Engineer: The target is a DUF1330 domain-containing protein from Alphaproteobacteria, and the binder is an 84-residue minibinder.

Target sequence: MLILAQFDLASADMALFELYENQVLGLLAKYGGKVRERVRSTDNGRELHLLEFPDAGALDAFRADPDRAALQPLWLKTGATSSLTEVHRLSHP

Starting design: SKNSERYLKIKFRPEYKKNGEKKKAEVEAIYNKKEKVLWVEILLLGLSKKEKREILEKYLKYLKEKGIDENIIKQLKELIEVLK

This is the structural model for those sequences.
């Protein structure tokens, strides 16, 4: 299962966002989740992750993780916003 | 479903102004019922603090009108406060 995570960082506290990100990405391994791609726009205003989980149950377990939930106050302080979309890989023409 | 037992999910599509023009956003609250923490997703990118605040204030009004749990309201207000 592939997830595209998109982050709007234009108004975010980048030091807090990086602190959050270092901790939350460290939780993926508990559920077999992997970061396949992690890129940030050259103006630093947007970030994208391509995340891969074994299945939907693994994603659900990651989202329900109590250590992830404990990071929510930090996430709120970042002022960042995000969205997650399930995606498919496409072939190169 | 198992998701409805773990999460309360509430989607809303408020209007907001960008450069004087009306635009539509999509916002979703995902509330973890066990841990009692709110996650808010906005599908759009490139929003200013003011635009994010406008979207979330309209969402706050919508959730209050629906009689949503006060802990969700409190956490949404905390997010709005960060965006001032």
């Amino acid at each position: 299962m592939l997830i595209l995570a998109q982050f709007d960082l234009a108004s975010a506290d980048m030091a807090l966002f990086e602190l959050y990100e270092n901790q939350v990405l460290g939780l993926l391994a508990k559920y077999g989740g992997k970061v396949r791609e992690r890129v940030r726009s050259t103006d630093n205003g947007r970030e994208l992750h391509l995340l891969e989980f074994p299945d939907a149950g693994a994603l659900d377990a990651f989202r329900a993780d109590p250590d992830r939930a404990a990071l929510q106050p930090l996430w709120l302080k970042t002022g960042a916003t995000s969205s997650l979309t399930e995606v498919h890989r496409l072939s190169h023409p | 479903s198992k998701n409805s037992e773990r999460y309360l999910k509430i989607k809303f599509r408020p209007e907001y102004k960008k450069n004087g023009e009306k635009k539509k956003a999509e916002v979703e609250a995902i509330y973890n019922k066990k841990e009692k923490v709110l996650w808010v997703e906005i599908l759009l990118l490139g929003l200013s603090k003011k635009e994010k605040r406008e979207i979330l204030e309209k969402y706050l009004k919508y959730l209050k009108e629906k009689g949503i749990d006060e802990n969700i309201i409190k956490q949404l207000k905390e997010l709005i406060e960060v965006l001032k």

How does the binder sit?

Analyst: Every structure and outcome here comes from computed models of the complex, with nothing measured. A binder strand runs along the site, setting W39 against the target's Y20, R68, Q72 and W75, while binder E41 forms a salt bridge with target R63. In the following loop, L45 rests on target Q6, D8 and R46. The binder's helices bring K52 to target D8 and L79 to target L76.

Engineer: What happens with E35T, G46N and L47M together in the binder's loops?

Analyst: Computed binding goes down sharply. T35 keeps target P66 but loses A69, and positions 46 and 47 trade their backbone hydrogen bonds to target D8 for contacts with T81. The whole pose shifts too, so no single edit can be blamed.

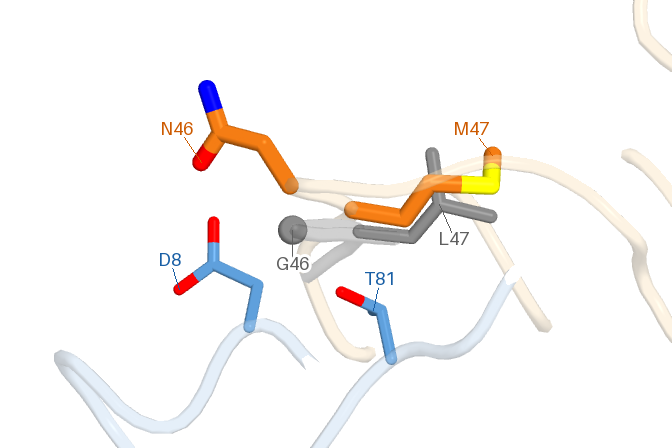
G46N and L47M near target D8 and T81, with the old binder laid onto the new pose, old side chains gray, new ones orange and target residues blue. Dashes in these pictures mark polar contacts in a single prediction; the description keeps to bonds found in a majority of the models.

Engineer: And W39F, on the strand along the site?

Analyst: It comes out ahead in the prediction and becomes the best design so far. The smaller ring still lies against target R68, Q72 and W75 but no longer reaches Y20. That contact seems dispensable, though its loss doesn't explain the gain.

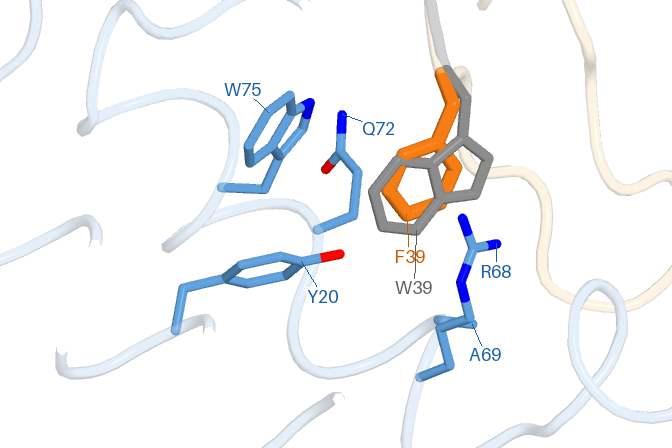
W39F among target Y20, R68, A69, Q72 and W75.

Engineer: What about E41D on the same strand?

Analyst: That variant falls far behind in the prediction. Aspartate keeps the charge but is a carbon shorter. It touches target S83 while losing the salt bridge to R63 and the hydrogen bond to the L84 backbone, which suggests too little reach in this pose.

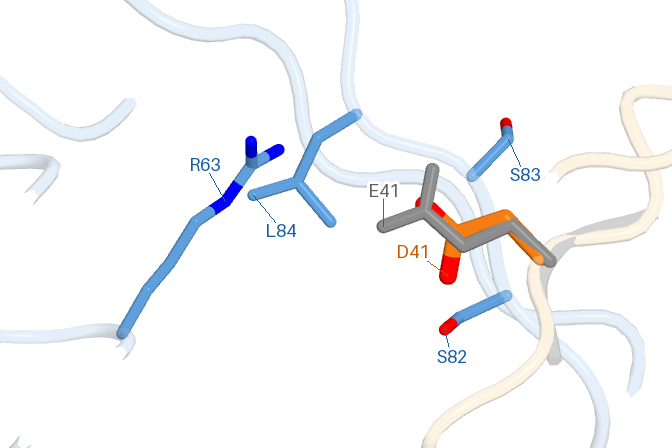
E41D beside target R63, S82, S83 and L84.

Engineer: How does N32T fare, on the preceding strand?

Analyst: Computed binding drops a long way. Asparagine only grazes target R63, A64 and A69, whereas the branched threonine settles against A64. The contacts don't account for so large a loss.

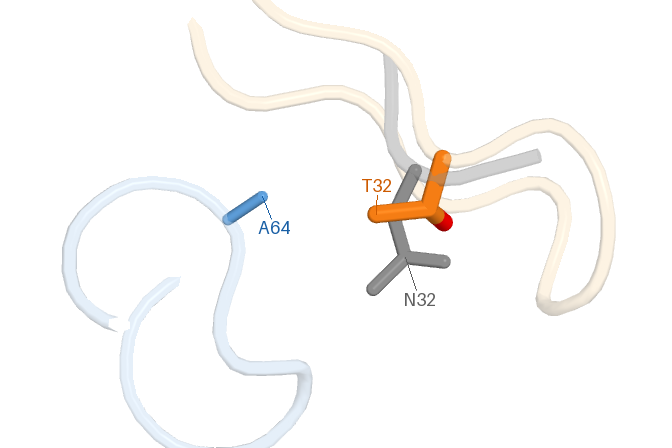
N32T at target A64, with the old binder laid onto the new pose.

Engineer: What does K52R do in the binder's first helix?

Analyst: Computed binding goes up, so R52 joins F39 in the best design so far. Lysine has a salt bridge to target D8 and hydrogen bonds to S11 and T81. Arginine gives these up and bonds to the backbone of target L76. Its longer side chain, well suited to donating hydrogen bonds to carbonyls, may anchor the helix in a better place.

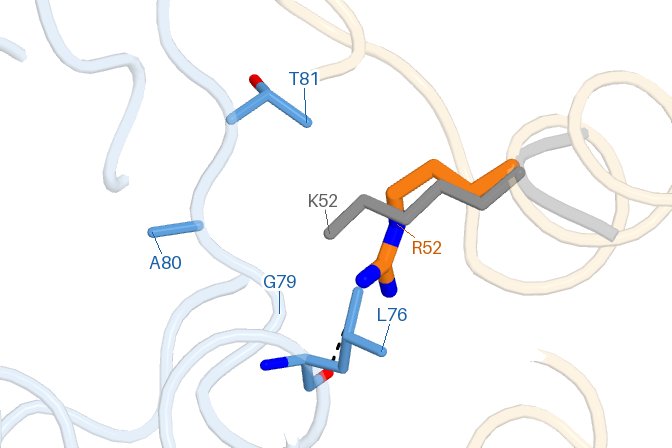
K52R near target L76, G79, A80 and T81, with the old binder laid onto the new pose.

Engineer: And reversing a loop charge with K34E?

Analyst: The prediction is essentially unchanged, and K34 stays. Neither side chain makes lasting contact with the target, which probably explains why the charge matters little.

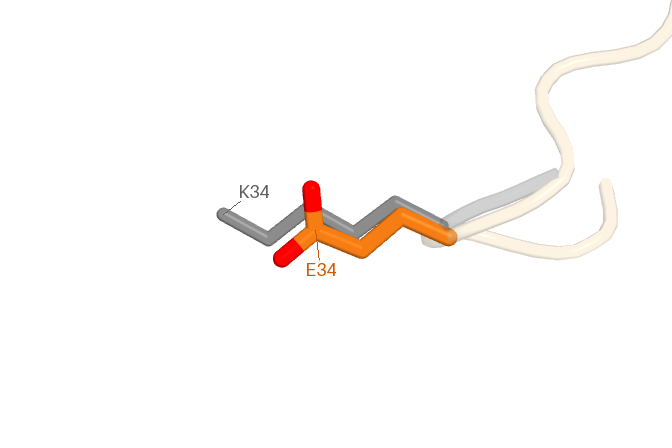
K34E, with no target residue close enough to be drawn.

Engineer: Suppose I30Q and F39M on the strands come with L79Y in the second helix?

Analyst: Together they land far behind in the prediction. The polar Q30 loses isoleucine's close fit against target D60, R63 and A64. M39 keeps the ring's partners and Y79 adds target P73, but binder L38 loses its backbone hydrogen bond to target Q72. Poorer packing at position 30 is plausible, though not isolated.

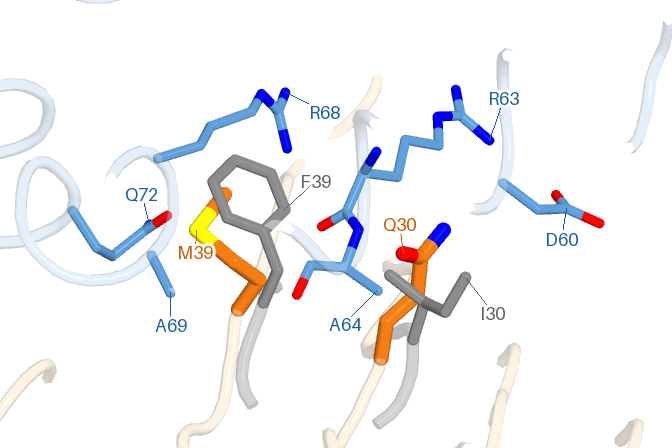
F39M and I30Q with target D60, R63, A64, R68, A69 and Q72.

Engineer: What about I42N, at the end of the interface strand?

Analyst: Computed binding goes down. Both residues merely brush target S82, so the contacts offer no clear reason. Isoleucine favors strands more than asparagine does and may support the binder's own shape.

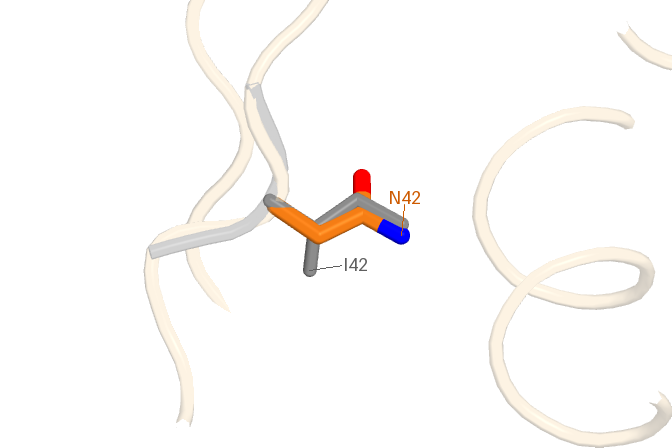
I42N, with no target residue near enough to show.

Engineer: How do N32D, L44A and R52K do together?

Analyst: The prediction puts them far behind. D32 loses the hydrogen bond that N32 now makes to the target's A64 backbone, as a carboxylate cannot donate one. K52 bonds to the backbone of target A80 instead of L76, while loop position 44 keeps its backbone bond to target S82. Their separate effects are unknown.

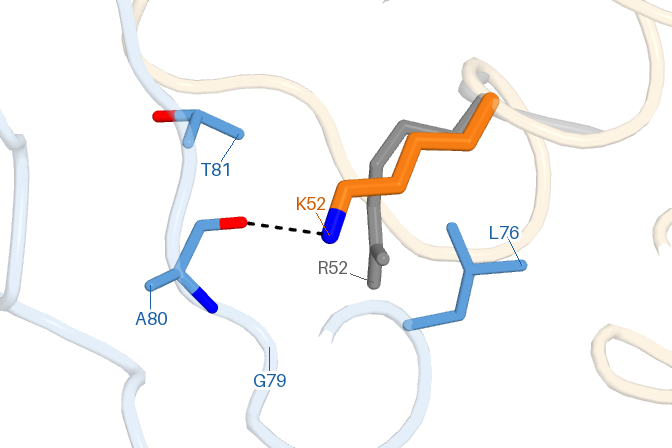
R52K near target L76, G79, A80 and T81.

Engineer: And F39L with E41D and L47H?

Analyst: This variant comes out behind in the prediction. L39 leaves target Q72 and picks up R63 and A64, and H47 leans on target T81. D41 retains the salt bridges that glutamate now makes with target R63 and R68, so lost charge pairing doesn't explain this result.

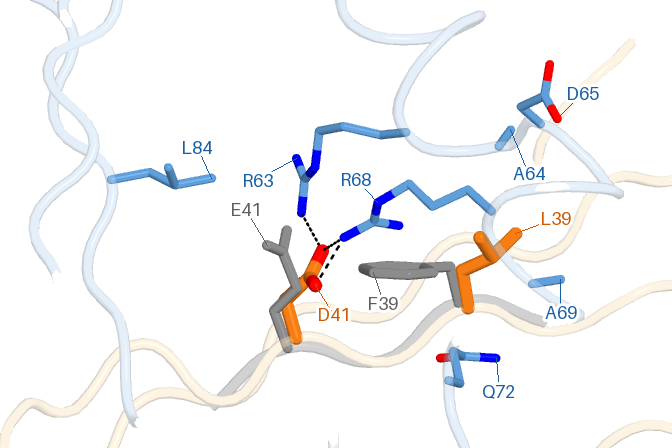
F39L and E41D with target residues including R63, A64, R68 and Q72.

Engineer: What about F39W, E41D and L44D?

Analyst: Computed binding rises, and all three edits enter the best design so far. Tryptophan adds target Y20 and W75 to the ring's contacts, D41 holds a salt bridge to target R63, and D44 loses the backbone bond to target S82. No edit can take sole credit. Since W39 and D41 each trail in earlier single comparisons, their value seems to depend on their surroundings.

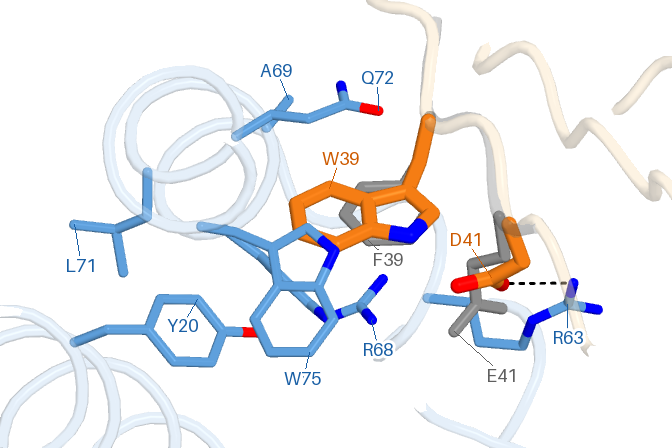
F39W and E41D with target residues including Y20, R63, R68, Q72 and W75.

Engineer: What does L43Y do, just into the loop?

Analyst: It comes out level in the prediction, so L43 remains. Tyrosine keeps target L84 and adds hydrogen bonds to R63 and, through its backbone, S83. Those gains may be offset as binder K9 nears the like-charged target R63 and binder L45 loses target F7.

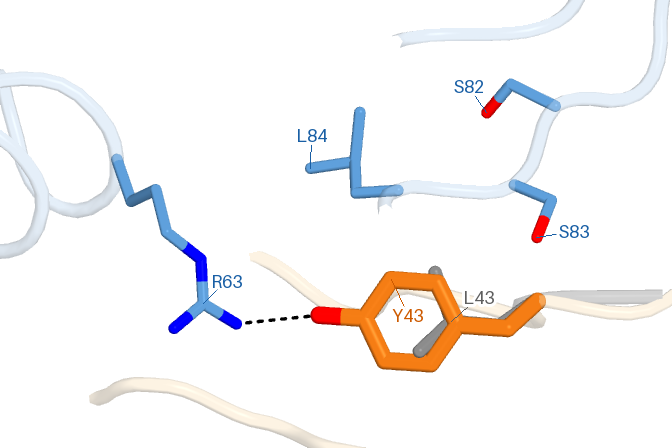
L43Y beside target R63, S82, S83 and L84.

Engineer: And W39G, which removes the side chain?

Analyst: Computed binding holds about steady, and W39 is kept. Glycine gives up the packing against target Y20, R68, A69, Q72 and W75. Meanwhile binder D41 gains a salt bridge to target R68 and binder D44 a backbone bond to target S82, which may compensate. A residue with broad contacts need not be essential.

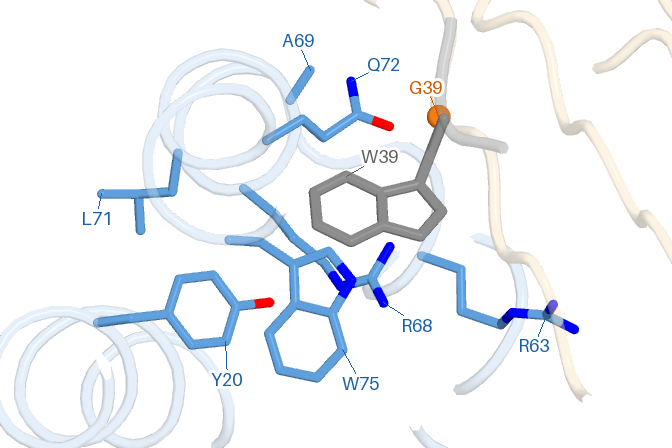
W39G among target residues including Y20, R68, A69, Q72 and W75.

Engineer: How about its neighbor, with V40Q?

Analyst: That one falls behind in the prediction. Glutamine keeps the backbone hydrogen bond to target Q72 and adds a side-chain bond to it. However, binder W39 loses target Y20 and A69, and binder N32 no longer rests on target A64. The lost packing may outweigh the polar gains.

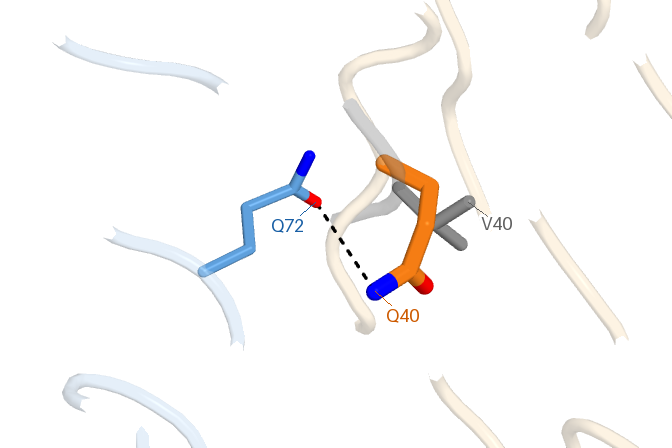
V40Q beside target Q72.

Engineer: What happens with V40L, D41Y and I42Y in a row?

Analyst: Computed binding goes down steeply. L40 keeps the backbone bond to target Q72, and Y42 hardly meets the target. Y41 hydrogen bonds to target R63 and R68 but, being neutral, cannot form the salt bridge. That may contribute, as may lost packing at binder I30, N32 and L43.

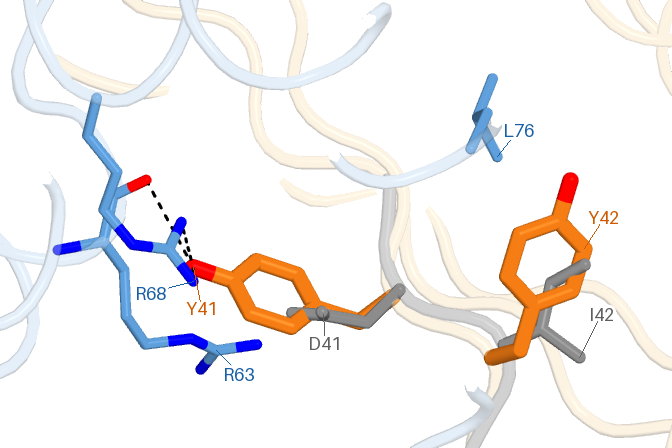
D41Y and I42Y near target R63, R68 and L76.

Engineer: And V37F, L38Y and L47H?

Analyst: They trail by a wide margin in the prediction. F37 swaps target A69 for D65, Y38 loses the backbone bond to target Q72, and H47 meets target T81. Binder N32 also loses its hold on target A64. The bulkier rings may unseat the strand, though the edits aren't separated.

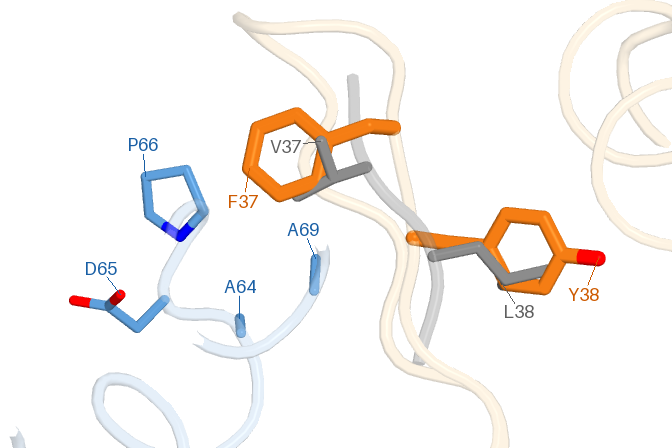
V37F and L38Y near target A64, D65, P66 and A69.

Engineer: What about E28Y, on the strand carrying I30?

Analyst: Computed binding hardly moves, so E28 stays. Its salt bridge to target R63 gives way to packing and a backbone hydrogen bond with the same arginine, apparently an even trade.

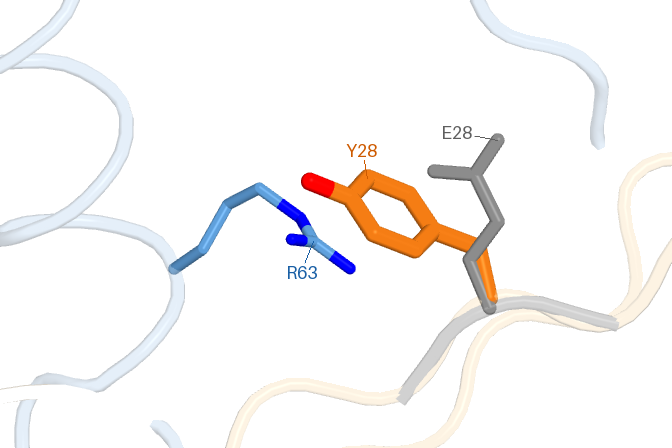
E28Y beside target R63.

Engineer: How does L45G in the loop fare?

Analyst: It comes out behind in the prediction. Leucine spreads across target Q6, F7, D8, S82 and S83, whereas glycine only skims D8 and T81. Binder L43 also loses target L84, so the leucine probably helps seat the whole loop.

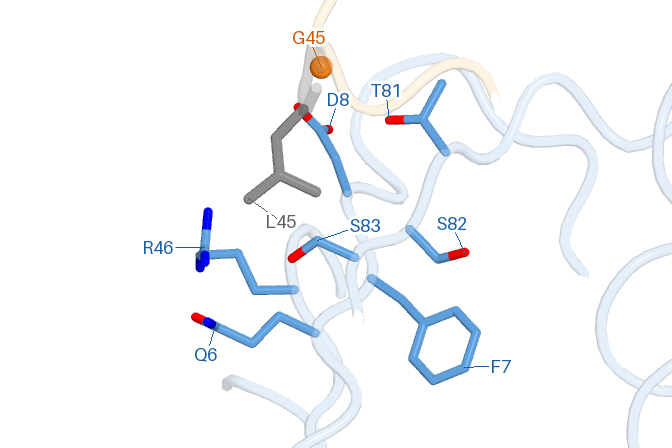
L45G with target residues including Q6, F7, D8, S82 and S83.

Engineer: And L83Y in the binder's second helix?

Analyst: Computed binding declines. Either side chain lies against target L76, but with tyrosine, binder R52 loses its hydrogen bond to that residue's backbone. The larger ring may be displacing the arginine.

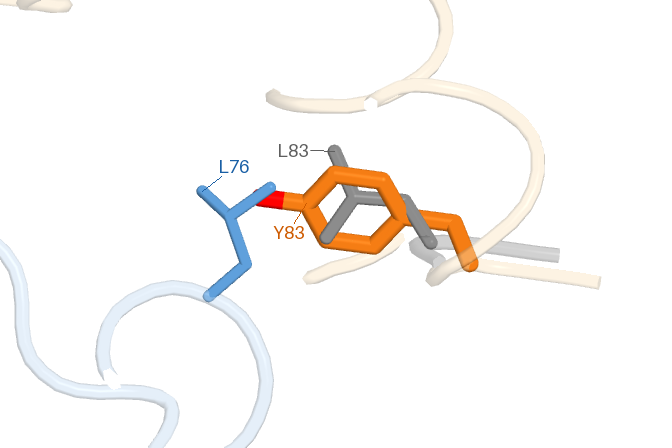
L83Y beside target L76.

Engineer: Which design is best overall?

Analyst: The one carrying E41D, L44D and K52R, with position 39 back at tryptophan. It comes out far ahead of the start in the prediction, with a confidently modelled interface.

Final design: SKNSERYLKIKFRPEYKKNGEKKKAEVEAIYNKKEKVLWVDILDLGLSKKERREILEKYLKYLKEKGIDENIIKQLKELIEVLK

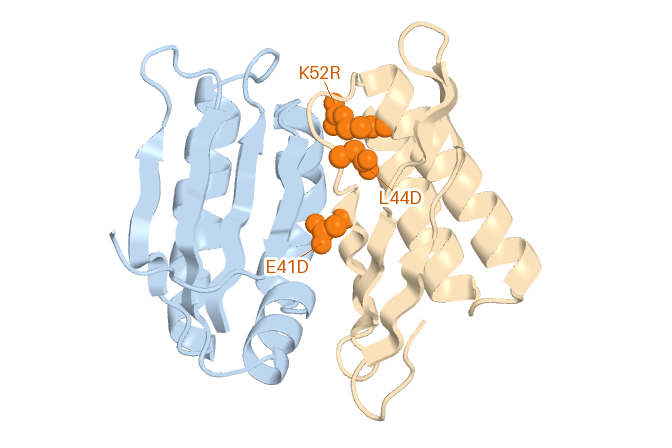
The whole final complex, with the target pale blue, the binder pale orange and side chains that differ from the start as orange spheres.

Engineer: So what does this target want from a binder?

Analyst: The predictions favor a strand whose backbone bonds to target Q72 at binder positions 38 and 40, with an acid at 41 that can reach target R63. They favor arginine at 52, bonding to the target's L76 backbone, asparagine at 32 beside target A64, and leucine at 45 across the target's strands. Binder I30, V37, L79 and L83 supply aliphatic packing around these. Position 39 is more forgiving than its contacts suggest, and 28, 34 and 43 each tolerate a substitution.

The predictions argue against polar amides at binder 40 and 42, threonine at 32, glycine at 45 and tyrosine at 83. Adding several bulky residues along the interface strand also fares poorly, although that evidence comes only from combined edits.